# Mutating an antibody Fv against an MmcQ/YjbR family DNA-binding protein

The target is an MmcQ/YjbR family DNA-binding protein: MADDVDAIFQRLKRLTAEAGLPDVEESTSYGNPALKVGGKSFVAVKNAETIVISISLDDKEHLLEMAPDVYFQTDHYVGWPHLPVRAAVIGDEELRLRLIGAWLFRAPKKLAAGFKDQARS

The starting Fv, its heavy (HC) and light (LC) chains each numbered sequentially, is: VH: QVQLVESGGGVVQPGRSLRLSCAASGFTFSRNDMHWVRQAPGKGLEWVAVISGRLKHTYSVDSVKGRFTISRDNSKNTLFLQMNSLRAEDTAVYYCAKQAPGGYSPAEFDVWGQGTTVTVSS VL: QSVLTQPPSVSAAPGQKVTISCSGSSSNIGDNDVSWYQQLPGTAPKLLIYDDDERASGIPDRFSGSKSGTSTTLGITGLQTGDEADYYCGTTDSSTYNVVFGGGTKLTVL

Backbone model:
């Protein structure tokens, strides 16, 4: 349902704000709600059930192996640094960590370094 | 040094099969997604298929689905392309390509083999 | 019938500069990172540019990449006769999930 997509997107916006992620822009990707940093999408709501996050290929394969209840692979994302996530299964604390990681993965290096320094202090 | 070496090309009739191999060295093969890319004579590059490193998930272009199978043997650092039901339009040089680690896109091939030629003619 | 459109050829004299364009759509260049490849005659392609504008290891700074909207450009300055090659842009298409390439541009150094 469109309401479910919007509810998931509001959840993403809330969690990114709570994490203090700077320079997050609301946008769309193929008509789906997305969040961007530096003009690059780091998370999107693909449909009423699925969030897609940006992630390194190593971390992606780790999560697929260790937590298949939460994370899954579709054939067309093989090779992509994109990981489908079951929105109804992932809890807010874990999703917040994934959003921070996705933002760090896509953010300009200077911006990411500034965020890491601030978080350590 | 990172190196990829293809083999197994040849001349075959339509409807026949060939198996291509790609020997990899100089990097941790099992942690790298691998691709096949082909180039018909006098034409440009066409992506064929990808296989992920450890979990060996695969995806391929529609024109080869059901006919070509990408696979890998991580214990032998070898990538394969099994090509069944070959057609004249499959005639090309076939390259294996390594996807760059840490990139933002599967279209970042930092190492290519020399290619092996497949000719499908009657 | 390439998904990405490149001019079939470009030429310039040694020491000059040239640009090679590559046009796509919102589902490929507009949404995804672009790579550029050099293919010298009789050889395999070689990565020049990745992530829209980053040079690959060992590539001199006279090669550059840029992107605006759904178009990308490879720039080459200080042309040398050894730069005669075919050049390909590449990216991914989010509507088909394929890796896609331009049709290639032949650079002649006159």

Every structure and effect on binding described here is a computed prediction, and none has been measured.

Step 1. Our calculations indicate that LC S94L with LC V99R favors complex formation relative to the starting Fv. In CDR-L3, the leucine gives up serine's hydrogen bond to target Y30 but packs against both target Y30 and W80. The arginine hydrogen-bonds to the backbone of target V78, where valine made no lasting contact. LC D31 leaves target Y30, and HC H57 trades packing for a hydrogen bond to target Q73. Either mutation could explain the gain, and both enter the template, the best design so far.

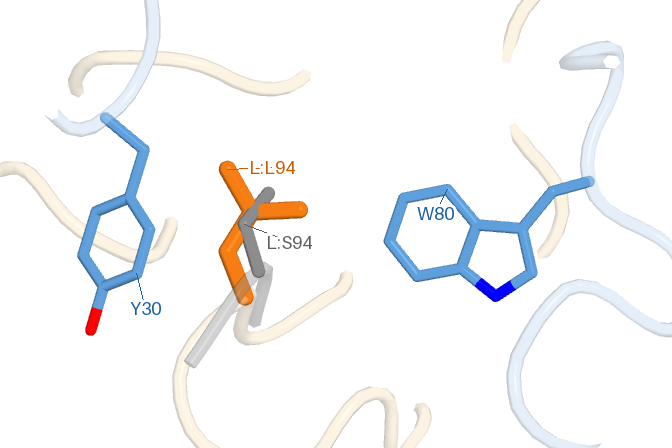
LC S94L beside target Y30 and W80, with the old side chain gray, the new one orange and target residues blue. These views use one predicted model apiece and draw its polar contacts as dashes; only those that persist from model to model count as bonds in the text.

Step 2. The predicted effect of LC L94P with LC Y97P on binding is negative. LC P94 still touches target Y30 but loses W80, and LC P97 gives up the tyrosine's packing against target H76 and W80. Prolines probably cover this aromatic patch poorly and may reshape CDR-L3. The template is unchanged.

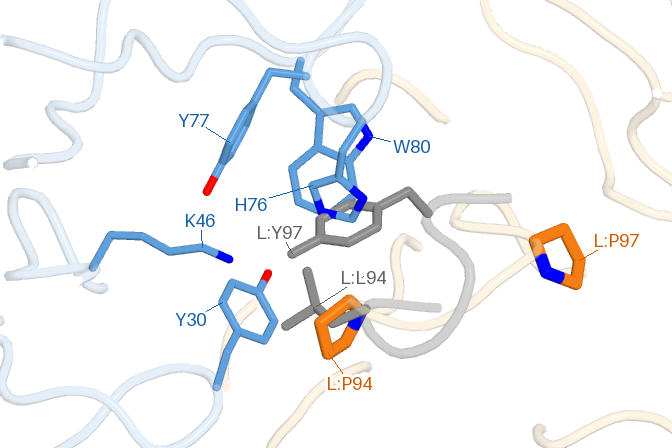
LC L94P and LC Y97P with target Y30, K46, H76, Y77 and W80.

Step 3. The variant with HC S52D and LC S27G has far lower predicted affinity than the template and is dropped. In the template, HC S52 in CDR-H2 hydrogen-bonds to target E61, and LC S27 in CDR-L1 rests against target Y30. The variant cannot be placed reliably, so its contacts are unknown. Repulsion between the new aspartate and target E61 is a plausible cause.

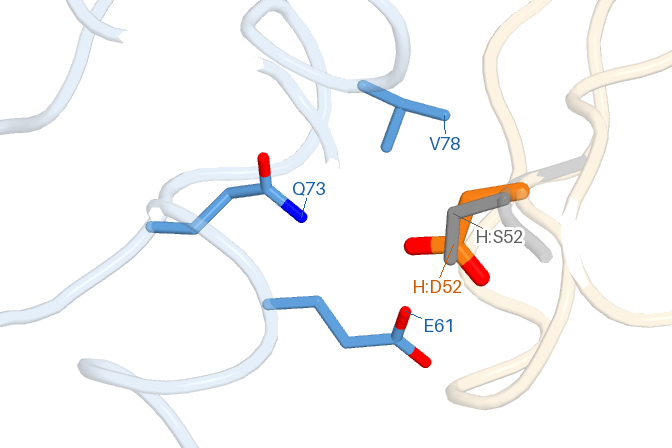
HC S52D with target E61, Q73 and V78.

Step 4. Compared with the template, the binder carrying HC L55R and LC S27F shows a large predicted loss of affinity. HC L55 in CDR-H2 lies against target E61, L64 and E65, and its backbone hydrogen-bonds to E61. No dependable complex emerges for the variant. Arginine may suit that helical surface less well than leucine, or phenylalanine may crowd target Y30. Neither is kept.

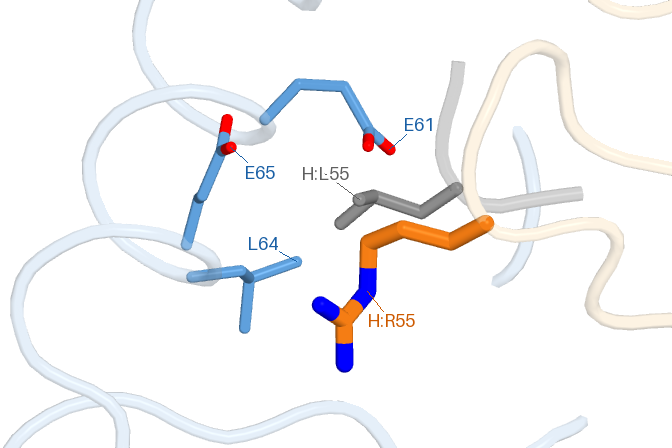
HC L55R with target E61, L64 and E65.

Step 5. With HC Y104W and HC P106M in place, predicted binding is weaker than for the template. Both sit in CDR-H3. Tryptophan packs against target L104, F105 and K116, but loses the tyrosine's contact with target R106 and its hydrogen bond to the F105 backbone. Methionine touches target P81, whereas proline touched W80. The new packing apparently fails to repay these losses, so the template stays.

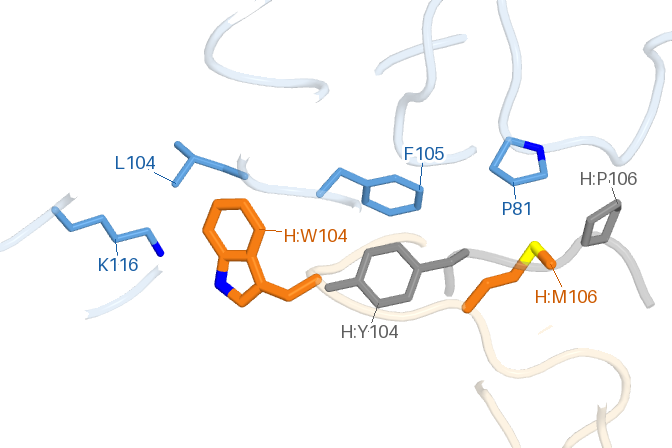
HC Y104W and HC P106M with target P81, L104, F105 and K116, the old binder overlaid on the new pose.

Step 6. Introducing HC S52R and LC L94I is predicted to weaken binding greatly, and both are discarded. There is no trustworthy pose to inspect. Isoleucine is a mild change from the leucine against target Y30 and W80, so suspicion falls on the arginine. Although its charge complements target E61, it may be too long for the space where serine bonds.

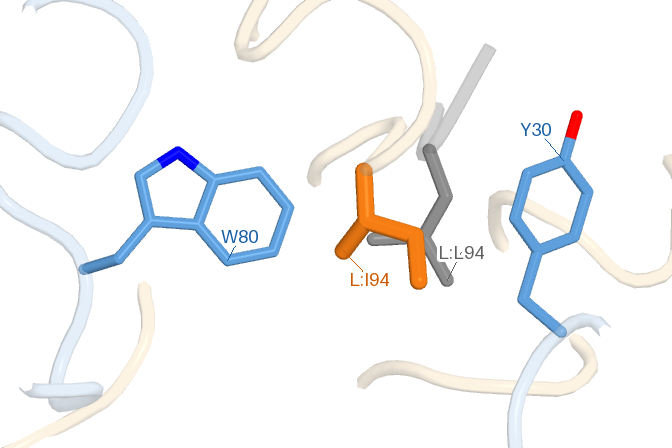
LC L94I with target Y30 and W80, the variant overlaid on the earlier design's pose.

Step 7. Our calculations indicate that HC G102D with LC R99V disfavors complex formation. The aspartate in CDR-H3 only grazes target F105, where glycine had no stable contact. Returning to valine removes the hydrogen bond to the target V78 backbone. Losing the arginine seems the likelier cause, even though HC R54 gains a salt bridge to target D58. The template is retained.

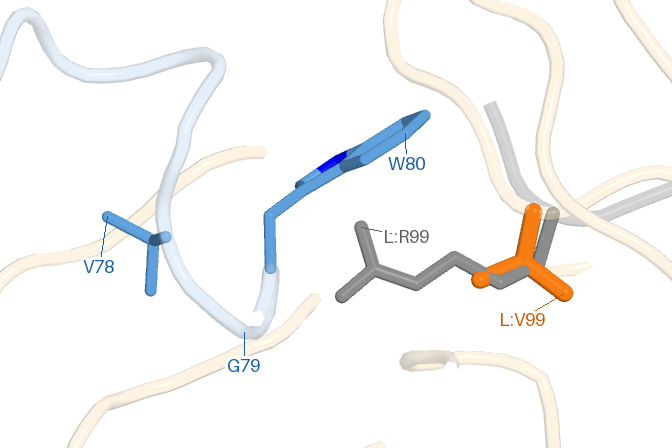
LC R99V with target V78, G79 and W80.

Step 8. The computed effect of LC D33W with LC Y97N on binding is strongly negative. LC D33 in CDR-L1 forms salt bridges with target K40 and R106, while LC Y97 packs against target H76 and W80. The variant's binding mode is uncertain, but removing a complementary charge and an aromatic ring together probably undermines both patches. Neither mutation goes forward.

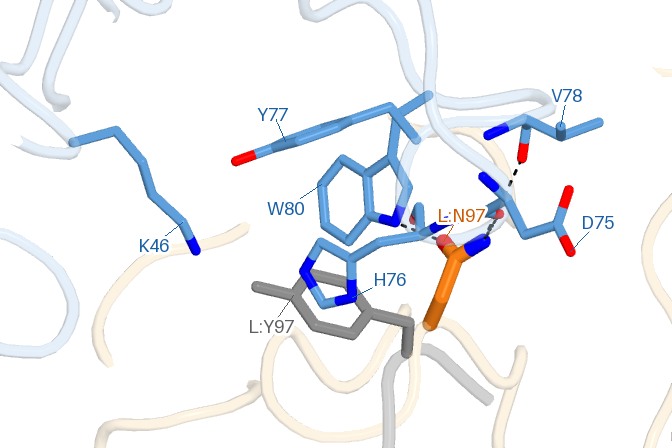
LC Y97N with target K46, D75, H76, Y77, V78 and W80.

Step 9. The variant with HC G102D and HC Y104R has higher predicted affinity and becomes the template. Arginine preserves the tyrosine's packing against target F105 and R106 and its bond to the F105 backbone. It adds hydrogen bonds to the target A107 backbone and, through its own backbone, to R106. These may outweigh the nearby positive charge of target R106. HC D102 merely brushes target S56 and F105, so the arginine looks more important, although it is not tested alone.

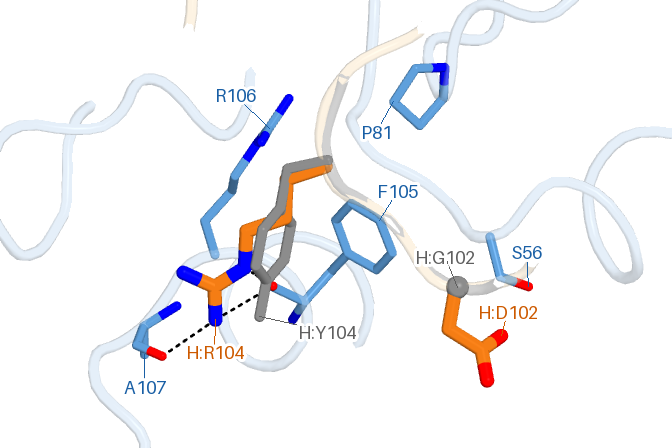
HC Y104R and HC G102D with target S56, P81, F105, R106 and A107.

Step 10. Compared with the template, the binder carrying HC D33V and LC A56P shows a predicted gain in affinity. HC D33 in CDR-H1 touches target L57 and bonds to the G79 backbone, but holds a negative charge near target E61. Valine simply packs against target G79, and relief of that repulsion may be worth more than the lost bond. LC position 56 in CDR-L2 has no persistent target contact before or after, so contacts cannot explain any contribution it makes. Both mutations join the template.

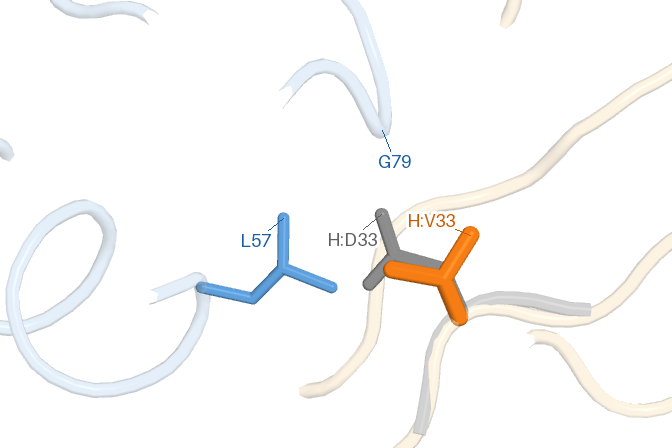
HC D33V with target L57 and G79.

Step 11. With HC V33H and LC L94V in place, predicted binding is about the same as for the template, which stays. Histidine packs against target L57 and E61 instead of G79, while LC V94 maintains the contacts with target Y30 and W80. Unless opposing effects cancel, both positions seem to allow some variety.

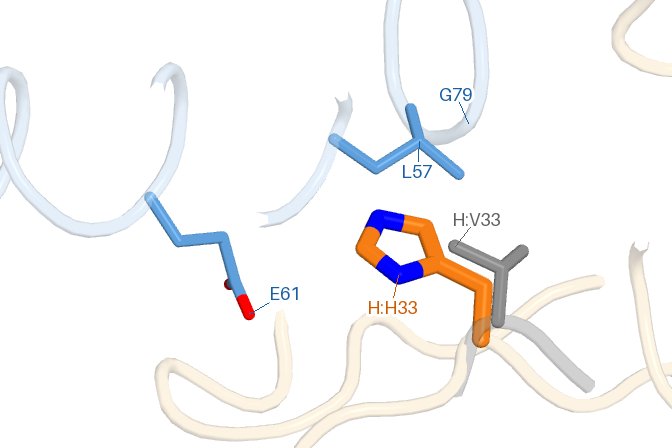
HC V33H with target L57, E61 and G79.

Step 12. Introducing HC R31A and HC S52F is predicted to weaken binding sharply. Alanine removes the CDR-H1 salt bridge to target D58. Phenylalanine exchanges serine's hydrogen bond to target E61 for packing against L57. HC R54 gains a salt bridge to target E61, but this acidic helix apparently prefers its original polar partners. Both mutations are rejected.

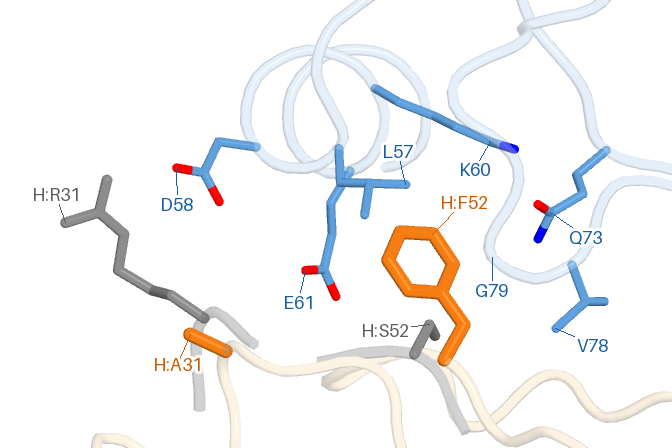
HC S52F and HC R31A with target L57, D58, K60, E61, Q73, V78 and G79.

Step 13. Our calculations indicate that LC N32Y with LC R99V disfavors complex formation. In CDR-L1, asparagine hardly reaches target W80, whereas tyrosine packs against W80 and H82 and hydrogen-bonds to the latter. Valine again loses the bond to the target V78 backbone. Steps 7 and 13 share this reversion, which suggests that the arginine matters, and the template keeps it.

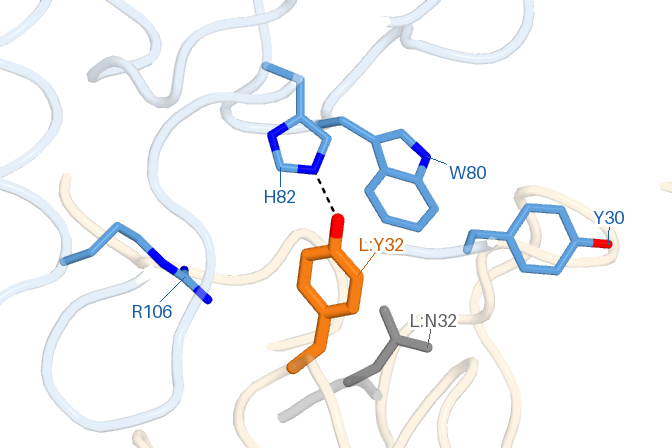
LC N32Y with target Y30, W80, H82 and R106.

Step 14. The predicted effect of HC V50M with HC L55H on binding is strongly negative. In the template's CDR-H2, HC V50 rests on target V78, and HC L55 on target E61, L64 and E65. The variant yields no credible pose. Longer methionine and more polar histidine could each disturb a close fit, and neither is adopted.

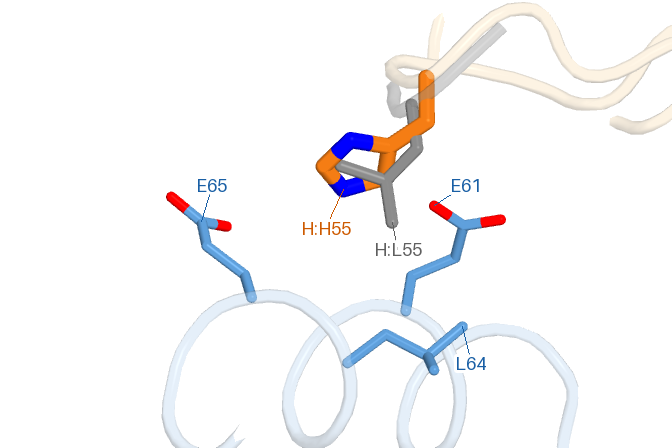
HC L55H with target E61, L64 and E65.

Step 15. The variant with HC Y59S and LC L94I has predicted affinity similar to the template's and does not replace it. In CDR-H2, serine touches target V78 where tyrosine covered D75 and H76. Isoleucine stays against target Y30 and W80, and new hydrogen bonds from LC D31 and LC N32 to target Y30 may offset the missing ring. The tolerance of LC L94I here points further toward HC S52R as the problem in step 6.

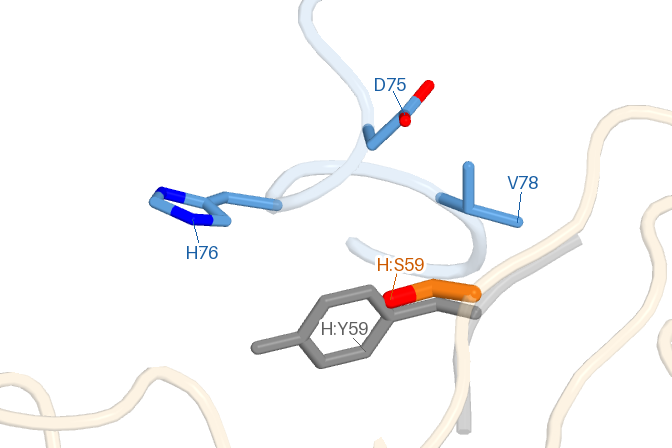
HC Y59S with target D75, H76 and V78.

Step 16. Compared with the template, the binder carrying HC G53R and HC H57L shows a predicted loss of affinity. The CDR-H2 arginine packs against target L57 and forms salt bridges with D58 and E61, where glycine made little contact. However, HC S52 and the backbones of HC R54 and HC L55 lose their hydrogen bonds to target E61. Leucine also loses histidine's bond to target Q73 and only skims V78. New salt bridges seem a poor trade for this network, so the template stands.

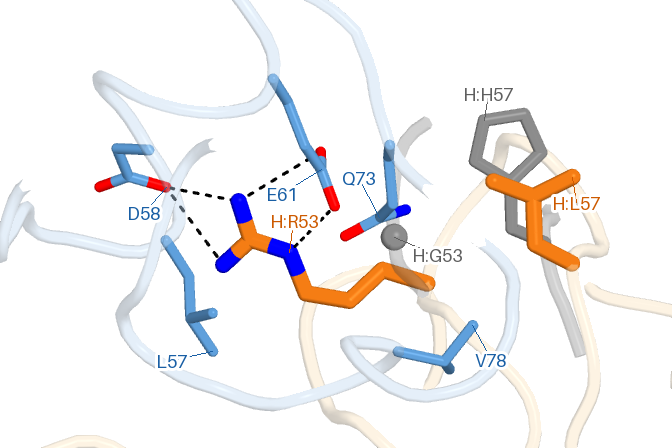
HC H57L and HC G53R with target L57, D58, E61, Q73 and V78.

Step 17. With HC T58E and LC R99Y in place, predicted binding is far weaker than for the template, and neither is kept. HC position 58 in CDR-H2 is marginal to the interface with either residue. Tyrosine still hydrogen-bonds to the target V78 backbone, although LC Y97 loses its packing against target W80. These contacts do not readily explain so large a drop. Arginine's shape or charge may matter beyond its hydrogen bond, or the glutamate may be unwelcome near target D75.

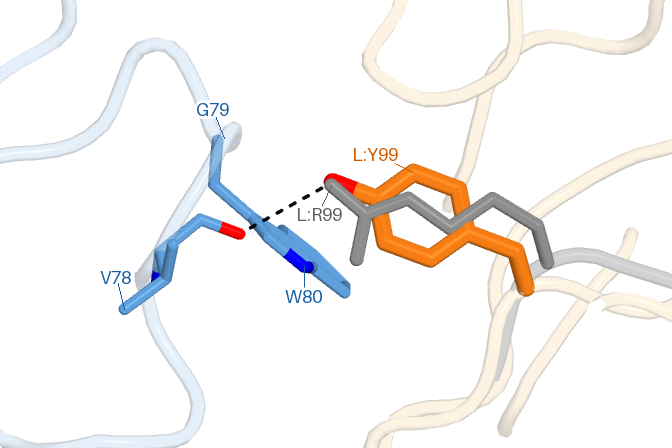
LC R99Y with target V78, G79 and W80.

The best design overall is the template from step 10: VH: QVQLVESGGGVVQPGRSLRLSCAASGFTFSRNVMHWVRQAPGKGLEWVAVISGRLKHTYSVDSVKGRFTISRDNSKNTLFLQMNSLRAEDTAVYYCAKQAPDGRSPAEFDVWGQGTTVTVSS VL: QSVLTQPPSVSAAPGQKVTISCSGSSSNIGDNDVSWYQQLPGTAPKLLIYDDDERPSGIPDRFSGSKSGTSTTLGITGLQTGDEADYYCGTTDLSTYNRVFGGGTKLTVL

It carries HC D33V, G102D and Y104R together with LC A56P, S94L and V99R. It is predicted to bind far better than the starting Fv, and its interface is modelled with confidence.

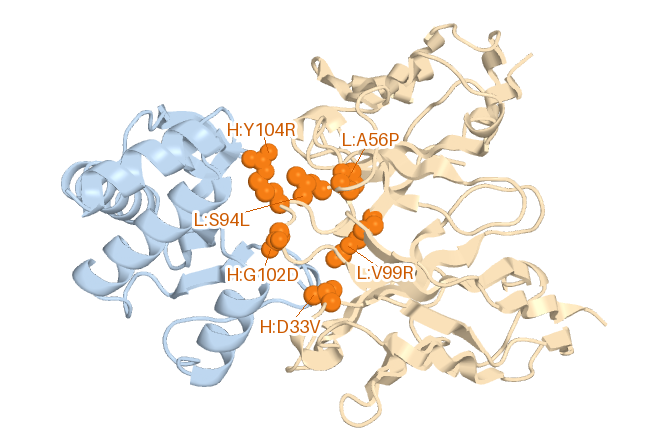
The final complex, with the target pale blue, the binder pale orange and side chains that differ from the start as orange spheres.

At the target's acidic helix, the predictions favor a CDR-H2 that holds target E61 through a small hydrogen-bonding side chain, HC S52, and the backbones of HC R54 and HC L55. Leucine at HC 55 supplies packing, while HC R31 and HC R54 pair with target D58 and E65, respectively. An uncharged residue appears preferable at HC 33.

Around target V78 and W80, the predictions favor nonpolar packing supported by hydrogen bonds. LC 94 accepts leucine, isoleucine or valine against target Y30 and W80, alongside aromatic LC Y97 and compact HC P106. HC V50 and HC H57 cover target V78, while LC R99 and HC Q99 reach the loop's backbone. Near target F105 and R106, arginine at HC 104 offers both packing and backbone hydrogen bonds, and acidic LC D33 and LC D52 complement target K40.

Because mutations come in pairs, individual preferences remain inferences. The predictions nevertheless argue against charged or bulky residues at HC 52, replacing HC L55 or LC R99, stripping the ring from LC Y97, and adding contacts at the expense of the hydrogen bonds around target E61.